Mutating a nanobody against a DUF4398 domain-containing protein

The target, a DUF4398 domain-containing protein from Methylococcaceae: MKSTIKIIALLALTNLSLPVFAEATGEAQVRAAAEGTVTKIEEAIGLLEKSADKEAIATALAEARQLQKEFRYERTERQRQRASGKLRQASDEFEKGDKAAAEATLKASLETYKEMLKIYKDAH

The starting binder, a nanobody of 126 residues: QVQLVESGGGLVQPGGSLRLSCAASGFTSTTDSFNALGWFRQAPGQGLEAVAAIIVSSGRTYYADSVKGRFTISRDNSKNTLYLQMNSLRAEDTAVYYCAAARVTSGSRAGVPDYWGQGTLVTVSS

Backbone model:
Amino acid sequence: MKSTIKIIALLALTNLSLPVFAEATGEAQVRAAAEGTVTKIEEAIGLLEKSADKEAIATALAEARQLQKEFRYERTERQRQRASGKLRQASDEFEKGDKAAAEATLKASLETYKEMLKIYKDAH
Amino acid sequence: QVQLVESGGGLVQPGGSLRLSCAASGFTSTTDSFNALGWFRQAPGQGLEAVAAIIVSSGRTYYADSVKGRFTISRDNSKNTLYLQMNSLRAEDTAVYYCAAARVTSGSRAGVPDYWGQGTLVTVSS
Repeated sequence: MKSTIKIIALLALTNLSLPVFAEATGEAQVRAAAEGTVTKIEEAIGLLEKSADKEAIATALAEARQLQKEFRYERTERQRQRASGKLRQASDEFEKGDKAAAEATLKASLETYKEMLKIYKDAH
Repeated sequence: QVQLVESGGGLVQPGGSLRLSCAASGFTSTTDSFNALGWFRQAPGQGLEAVAAIIVSSGRTYYADSVKGRFTISRDNSKNTLYLQMNSLRAEDTAVYYCAAARVTSGSRAGVPDYWGQGTLVTVSS
């Protein structure tokens, strides 16, 4: 099925697909991280509003914190650092049982990540 | 099982045109879709060359210098099909053409497709 292509790829020089496809996949990777960050924060807010299971909320927050690390763009890096601090703050507030503070902090962080995503999409 | 099937290859004279198609199938119950698609080619005695790529979400396209202005990559989202329109064909465009797809995530490595088709031969000859 794909044996011949895999053999060719294994025998090919180090830069087999990098000039064209590497550029496309690199951009796709950053975009996936950016969109995933927004989606996971929205998921966490929705779970909080429904008083969902604590573990589900904690998982969504942890995933957002990991994803945003890959949302790397020079024009928004300061915003990312500030918004990621708010994600940490929201996680701490949630662990202390302050759901209202956690939700408010998440909404503020979400707004920043949405702004960053718009800046990224306009440039790409 | 994700599968990519190319079609549209054949014999064409220099200066002619040809349109390659790549149909994708076999998605799982999760919303698994490719987000980077491309065309590669391998000419006799040559290494594999990335010819064109497209990012599904933005539609942004990339081309090798050797094909810029002559080839156009596009897709039909409703039919889950990738195309390569090849115009002003030259003898050096003779190759087996492969479509390829990646399901790129934040943790993925750039440049290596996850899925490949079996190839379709394009011969440009008088």

The site is mainly a helical stretch of the target from Val20 to Ala33, together with Leu67 and Glu70, also helical, and the loop residue His124. Numbering runs sequentially along each chain and follows no antibody scheme, and CDR1, CDR2 and CDR3 are the nanobody's three variable loops. Every structure here is a computed model, and every binding outcome is a prediction drawn from such models. Each variant is made from the best design so far, called the baseline, and compared with it.

Basically, p.Ala36Ile pushes predicted binding upward. The starting design has no reliable placement on the target, whereas the variant settles with Ile36, in CDR1, against target Phe21, Ala24, Thr25 and Ala28. Residues spaced three or four apart share a face of a helix, and the small alanines leave room on this one. The larger, branched isoleucine probably fills that space. This variant becomes the baseline.

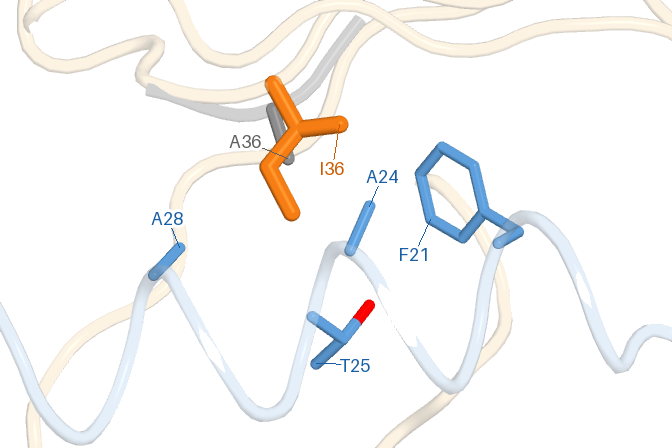
The p.Ala36Ile mutation, with the old side chain in gray, the new one in orange, and target Phe21, Ala24, Thr25 and Ala28 in blue. Here and below, any dashes link polar atoms that lie close in one sampled model; a bond that most other predictions lack is treated as absent in the text.

With p.Val112Glu, the binder is predicted to bind the target about as before. In CDR3, Val112 only grazes target Leu18 and Phe21, and the glutamate grazes Phe21 alone. Binder Leu48 also loses its packing on target Leu16. The valine seems to contribute too little for its replacement to matter here, and the baseline is unchanged.

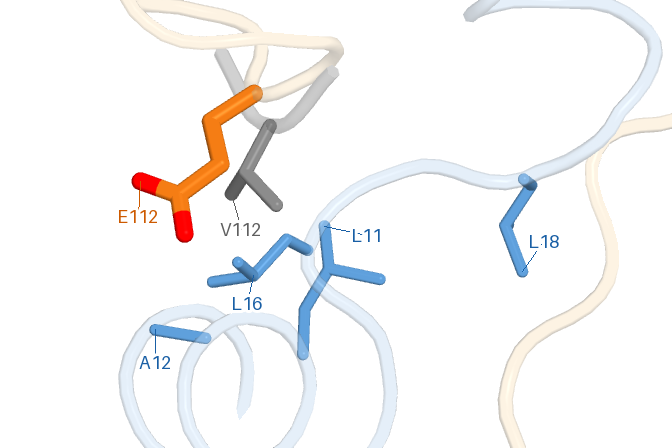
The p.Val112Glu mutation with target Leu11, Ala12, Leu16 and Leu18.

The variant assessed next is p.Ser58Asp + p.Tyr62Arg + p.Gly111Asp, and its predicted binding is weaker than the baseline's. Beforehand, binder Tyr62 rests on target Glu23 and Ala24 and hydrogen bonds to Glu27. Binder Ser58 brushes target Glu27 and Arg31, while binder Gly111 brushes target Leu18, Phe21 and Thr25. Afterward, the complex cannot be modeled with confidence. Three charges arrive together, so none can be singled out, and all are dropped.

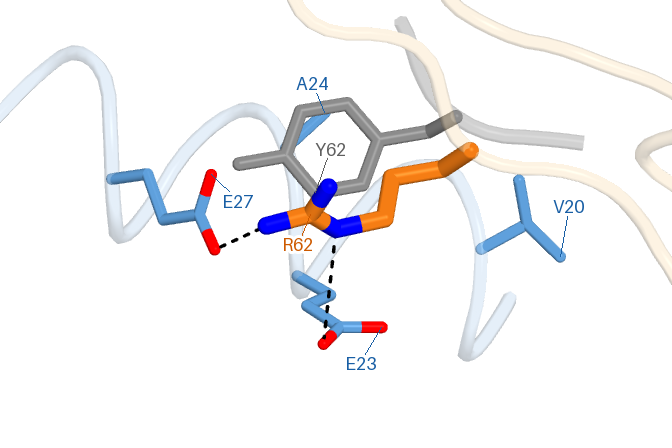
The p.Tyr62Arg mutation with target Val20, Glu23, Ala24 and Glu27.

In short, p.Tyr62Leu + p.Ser106Ile moves modeled binding upward. In CDR2, Leu62 keeps the packing on target Glu23 and Ala24 but gives up the hydrogen bond to Glu27. In CDR3, Ser106 lies against target Ala33 alone, while Ile106 covers Ala32 too and makes a backbone hydrogen bond to Gln29. Elsewhere, binder Arg60 gains a salt bridge with target Glu23, and binder Thr105 a backbone hydrogen bond to target Gln29. A nonpolar side chain plausibly suits the two alanines, though either mutation could be responsible. Both are carried forward.

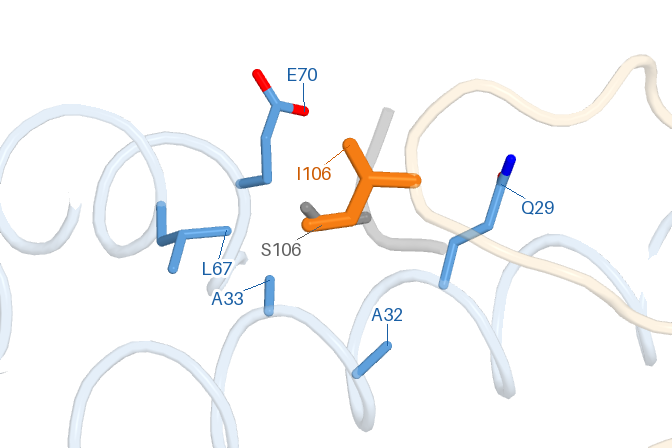
The p.Ser106Ile mutation with target Gln29, Ala32, Ala33, Leu67 and Glu70.

Carrying p.Thr105Val + p.Ala110Pro, the binder is expected to bind much as it did. Val105 keeps threonine's hydrogen bond to target Gln29, as a bond made through the backbone needs no side-chain hydroxyl. Binder Ala110 sits against target Thr25, whereas proline only skims Ala22 and Thr25, and binder Ile106 loses its bond to Gln29. These changes appear to cost little overall, but neither mutation is kept.

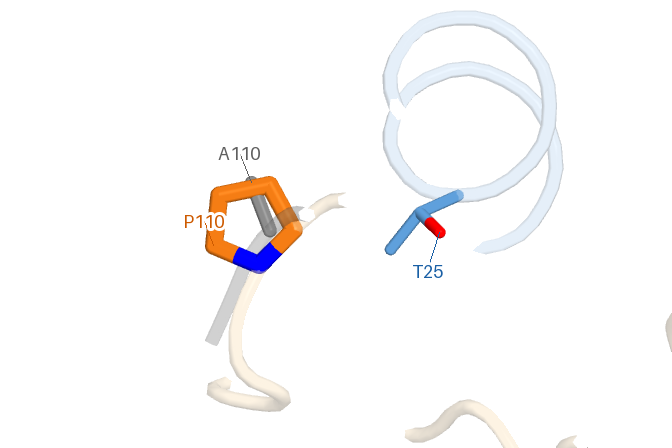
The p.Ala110Pro mutation with target Thr25.

For the p.Ala110Val + p.Gly111Tyr + p.Val112Ala variant, computed binding is stronger than the baseline's. Binder Val110 adds target Phe21 to the existing Thr25 contact. Binder Tyr111, like the glycine before it, makes only glancing contacts, now with target Leu13 and Phe21. Binder Ala112 rests on target Leu13, where valine merely grazed Phe21.

CDR2 also gains packing, with Ile55 on target Ala28, Ser58 on target Arg31 and Arg60 on target Glu27. Against that, binder Val104 leaves Ala28 and Ile106 loses its bond to Gln29. The benefit may come from this broader resettling, and all three mutations join the baseline.

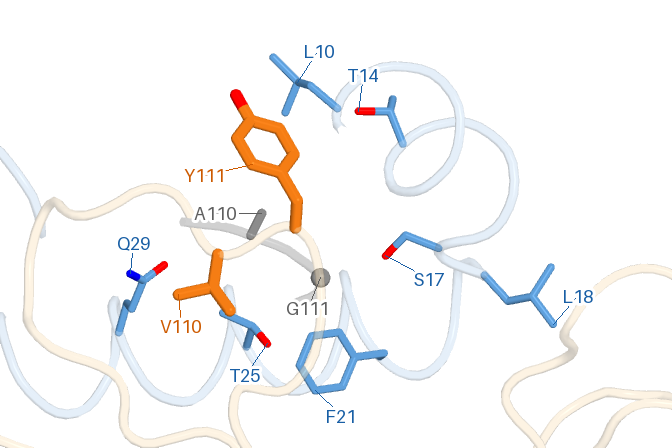
The p.Gly111Tyr and p.Ala110Val mutations with target residues including Leu18, Phe21, Thr25 and Gln29.

Basically, p.Ile36Ala + p.Leu62Tyr + p.Ile106Leu pushes predicted binding far downward. In the baseline, Ile36 covers target Phe21, Ala24 and Thr25, Leu62 covers target Glu23 and Ala24, and Ile106 reaches target Ala32, Ala33, Leu67 and Glu70. The variant has no dependable binding position. Disturbing packing in all three loops at once may be too much, but the individual costs are unknown. The baseline stands.

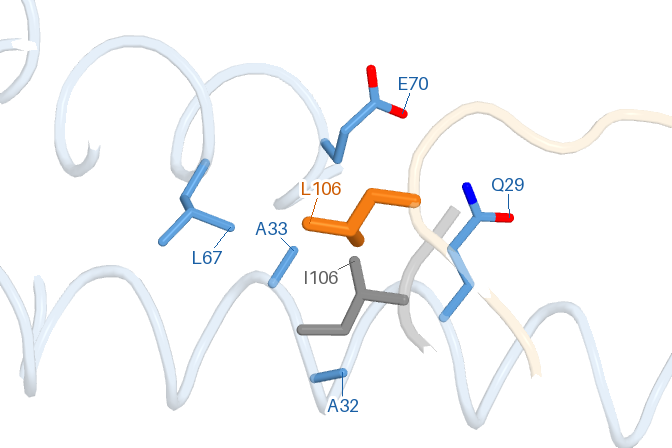
The p.Ile106Leu mutation with target Gln29, Ala32, Ala33, Leu67 and Glu70.

Given p.Ile55Tyr, the binder is predicted to bind far less readily. Ile55 fits against target Ala24, Glu27 and Ala28, and with tyrosine no convincing complex emerges. Alanines let a partner come close to the helix backbone, so a long, rigid aromatic side chain probably has nowhere to go. Isoleucine stays.

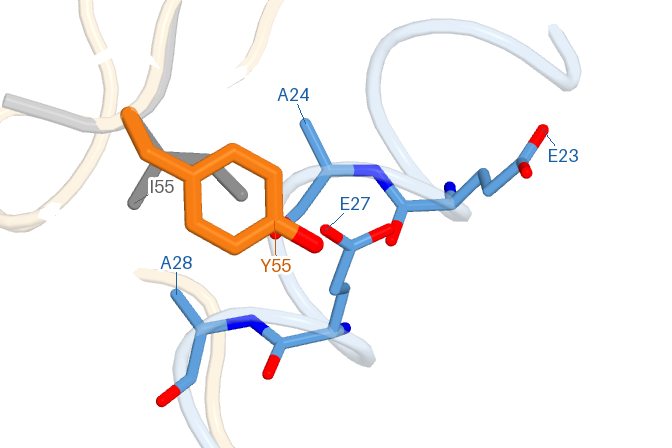
The p.Ile55Tyr variant laid onto the earlier design's pose, with target Glu23, Ala24, Glu27 and Ala28.

It is the p.Leu62Tyr + p.Ala112Met variant that is assessed here, and its modeled binding is far weaker than the baseline's. Tyr62 retains the packing on target Glu23 and Ala24 and restores the hydrogen bond to Glu27. Binder position 112 moves from target Leu13 to Ile7 and Ile8. Binder Ile36 gains target Ala28, but Ile55, Ser58 and Val110 lose their packing on target Ala28, Arg31 and Thr25, respectively. One added hydrogen bond apparently cannot make up for a looser fit elsewhere, and the pair is discarded.

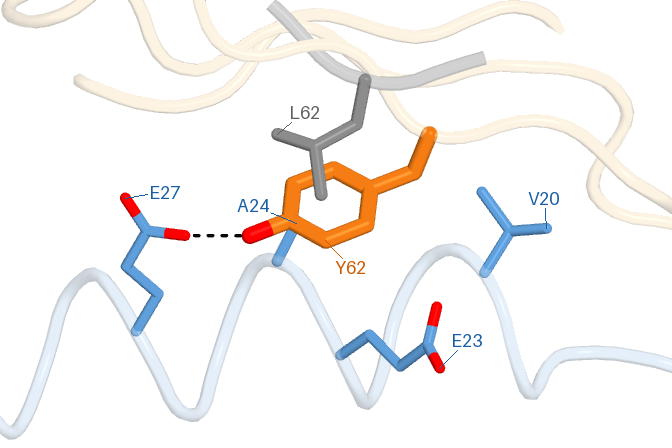
The p.Leu62Tyr mutation with target Val20, Glu23, Ala24 and Glu27.

In effect, p.Ser108Thr moves predicted binding nowhere. Serine and threonine at this CDR3 position both make a backbone hydrogen bond to target Gln29, which likely explains why the extra methyl group matters little. Binder Ser58 loses its packing on target Arg31 without an evident penalty. The baseline keeps Ser108.

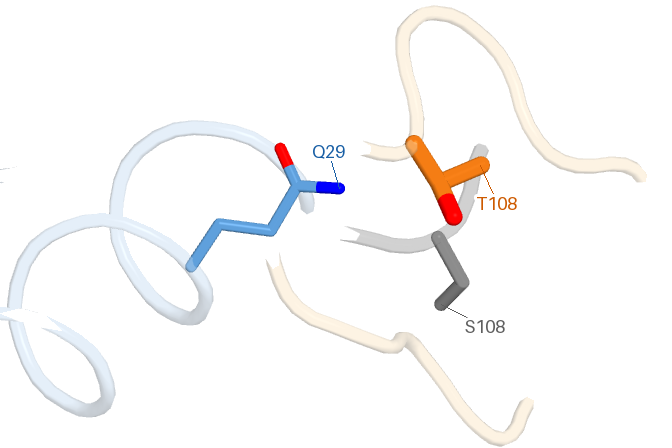
The p.Ser108Thr mutation with target Gln29.

With p.Arg60Ser, the binder is expected to bind much less readily. Arg60 lies against target Glu27 and His124, and in this baseline its salt bridge is with Glu27. Serine has neither the reach nor the positive charge, and the variant cannot be placed reliably. Because the mutation comes alone, it is good evidence that the arginine matters, though it does not separate charge from packing. Arg60 is retained.

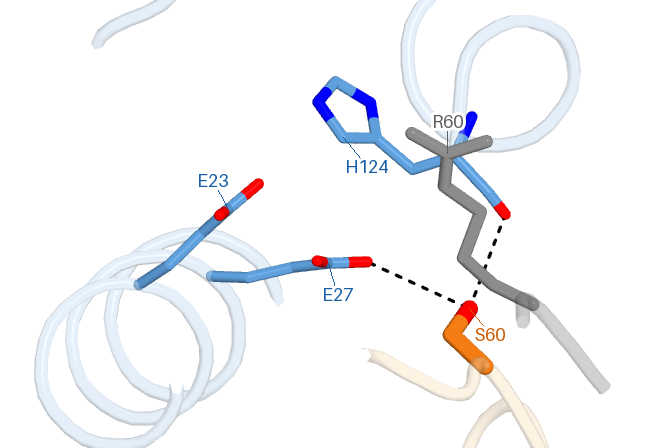
The p.Arg60Ser mutation with target Glu23, Glu27 and His124.

The variant under assessment is p.Leu62Tyr + p.Tyr111Gly + p.Ala112Val, and its computed binding is weaker than the baseline's. Tyr62 again adds a hydrogen bond to target Glu27. Gly111 replaces tyrosine's light contacts with a backbone hydrogen bond to target Thr25, and Val112 trades packing on target Leu13 for faint contact with Asn15 and Phe21. Binder Ile36 and Val104 gain target Ala28, and Ile106 regains its bond to Gln29. However, binder Ile55, Ser58 and Arg60 lose their packing on target Ala28, Arg31 and Glu27, respectively. Those CDR2 losses may outweigh the gains, and nothing is carried forward.

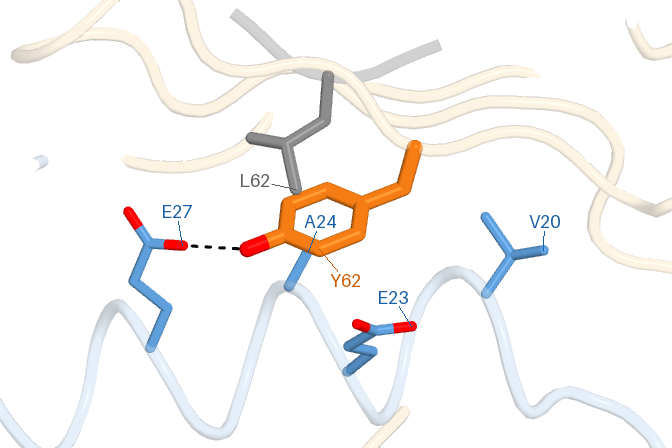
The p.Leu62Tyr mutation beside target Val20, Glu23, Ala24 and Glu27.

Basically, p.Ile36Ala + p.Val110Ala leaves predicted binding about where it was. Ala36 holds target Phe21 but loses Ala24 and Thr25, and Ala110 has no consistent contact where valine met Phe21 and Thr25. Meanwhile, binder Ala53 settles onto Phe21, and binder Tyr111 onto target Ala22 and Thr25. These neighbors may compensate, which would explain why Ile36 seems less necessary here than at the start. The baseline is unchanged.

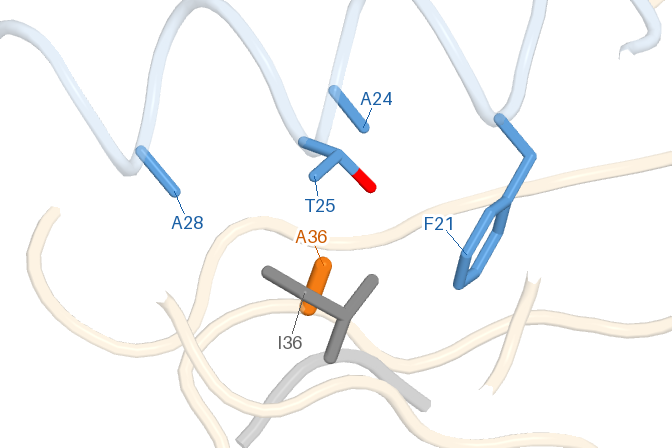
The p.Ile36Ala mutation with target Phe21, Ala24, Thr25 and Ala28.

Bearing p.Ile36Ala + p.Leu62Tyr + p.Ala112Val, the binder is predicted to bind far less readily. Ala36 again keeps only target Phe21, joined there by binder Ala53, and Val112 rests on target Leu13 as alanine does. Tyr62 adds both packing and a hydrogen bond with target Glu27. Binder Ser58 leaves target Arg31, and binder Thr105 loses its bond to target Gln29. The variant is dropped. Every return to Tyr62 has accompanied a decline, which casts suspicion on it, although it has never come alone.

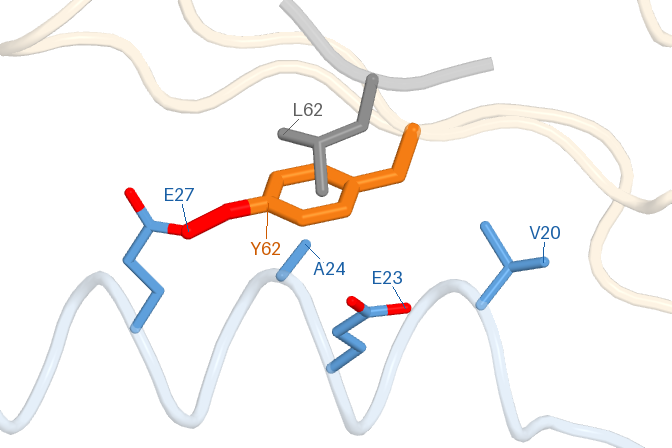
The p.Leu62Tyr mutation shown with target Val20, Glu23, Ala24 and Glu27.

For the p.Ile55Asp variant, modeled binding is weaker than the baseline's. Isoleucine's packing on target Ala24, Glu27 and Ala28 shrinks to a light touch on Ala28, and binder Arg60 loses its packing on Glu27. Aspartate probably suits the nonpolar alanines poorly, and its negative charge may repel the glutamate. Together with the tyrosine result, this suggests that both shape and polarity matter here. Ile55 remains.

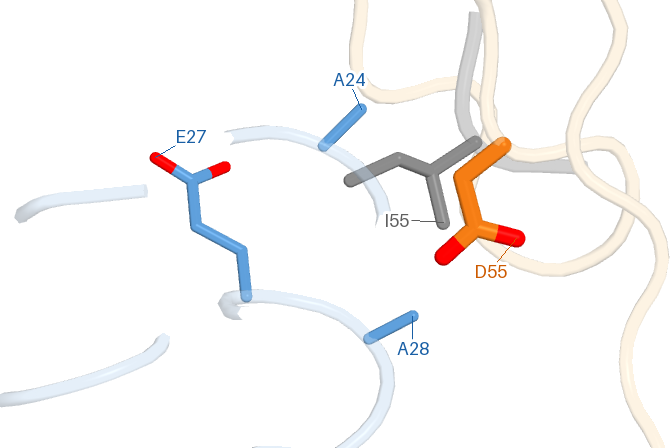
The p.Ile55Asp mutation with target Ala24, Glu27 and Ala28.

Put simply, p.Ala112Glu pushes predicted binding upward. Glu112 gives up alanine's packing on target Leu13 and only grazes Phe21, so its own contacts do not explain the gain. Elsewhere, binder Ile36 and Val104 gain target Ala28, and binder Ala53 gains Phe21. Binder Ala50 leaves target Leu18, and binder Val110 loses its packing on Phe21 and Thr25. The glutamate may favor a slightly different seating on the helix. It made no clear difference when it replaced valine earlier, so its value seems to depend on what it replaces and what surrounds it. This variant becomes the baseline.

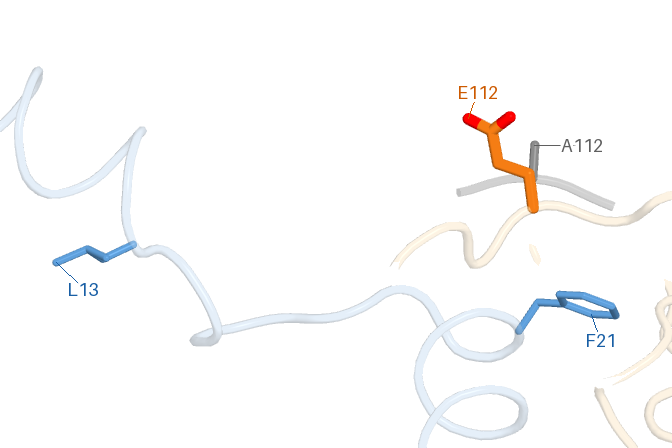
The p.Ala112Glu mutation with target Leu13 and Phe21.

That baseline is the best design overall, with a confidently modeled interface and far better predicted binding than the starting design. It differs from the start by p.Ala36Ile + p.Tyr62Leu + p.Ser106Ile + p.Ala110Val + p.Gly111Tyr + p.Val112Glu.

Its sequence is: QVQLVESGGGLVQPGGSLRLSCAASGFTSTTDSFNILGWFRQAPGQGLEAVAAIIVSSGRTLYADSVKGRFTISRDNSKNTLYLQMNSLRAEDTAVYYCAAARVTIGSRVYEPDYWGQGTLVTVSS

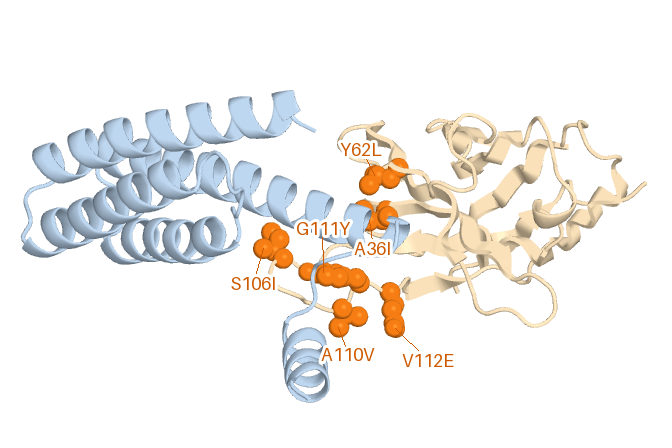
The whole final complex, with the target in pale blue, the binder in pale orange, and side chains that differ from the start as orange spheres.

Against this target, the predictions favor a close nonpolar fit along the alanine-rich helix. Binder Ile36, Phe40, Ala53, Ala102 and Pro113 gather around target Phe21, while binder Ile36, Ile55, Leu62 and Val104 cover target Ala24 and Ala28 between them. Binder Ile106 extends the fit to target Ala32, Ala33, Leu67 and Glu70, and binder Tyr111 lies on target Ala22 and Thr25. Polar support comes from the long, positive Arg60 paired with target Glu27, and from backbone hydrogen bonds to target Gln29 at binder positions 105 and 108, where similarly sized side chains are tolerated.

Single mutations give the clearest support for isoleucine at binder position 55 and arginine at 60 and, depending on context, for isoleucine at 36 and glutamate at 112. The predictions argue against a bulky aromatic or an acid at 55, against shortening Arg60 to serine and, less certainly, against tyrosine in place of Leu62, despite the hydrogen bond it offers.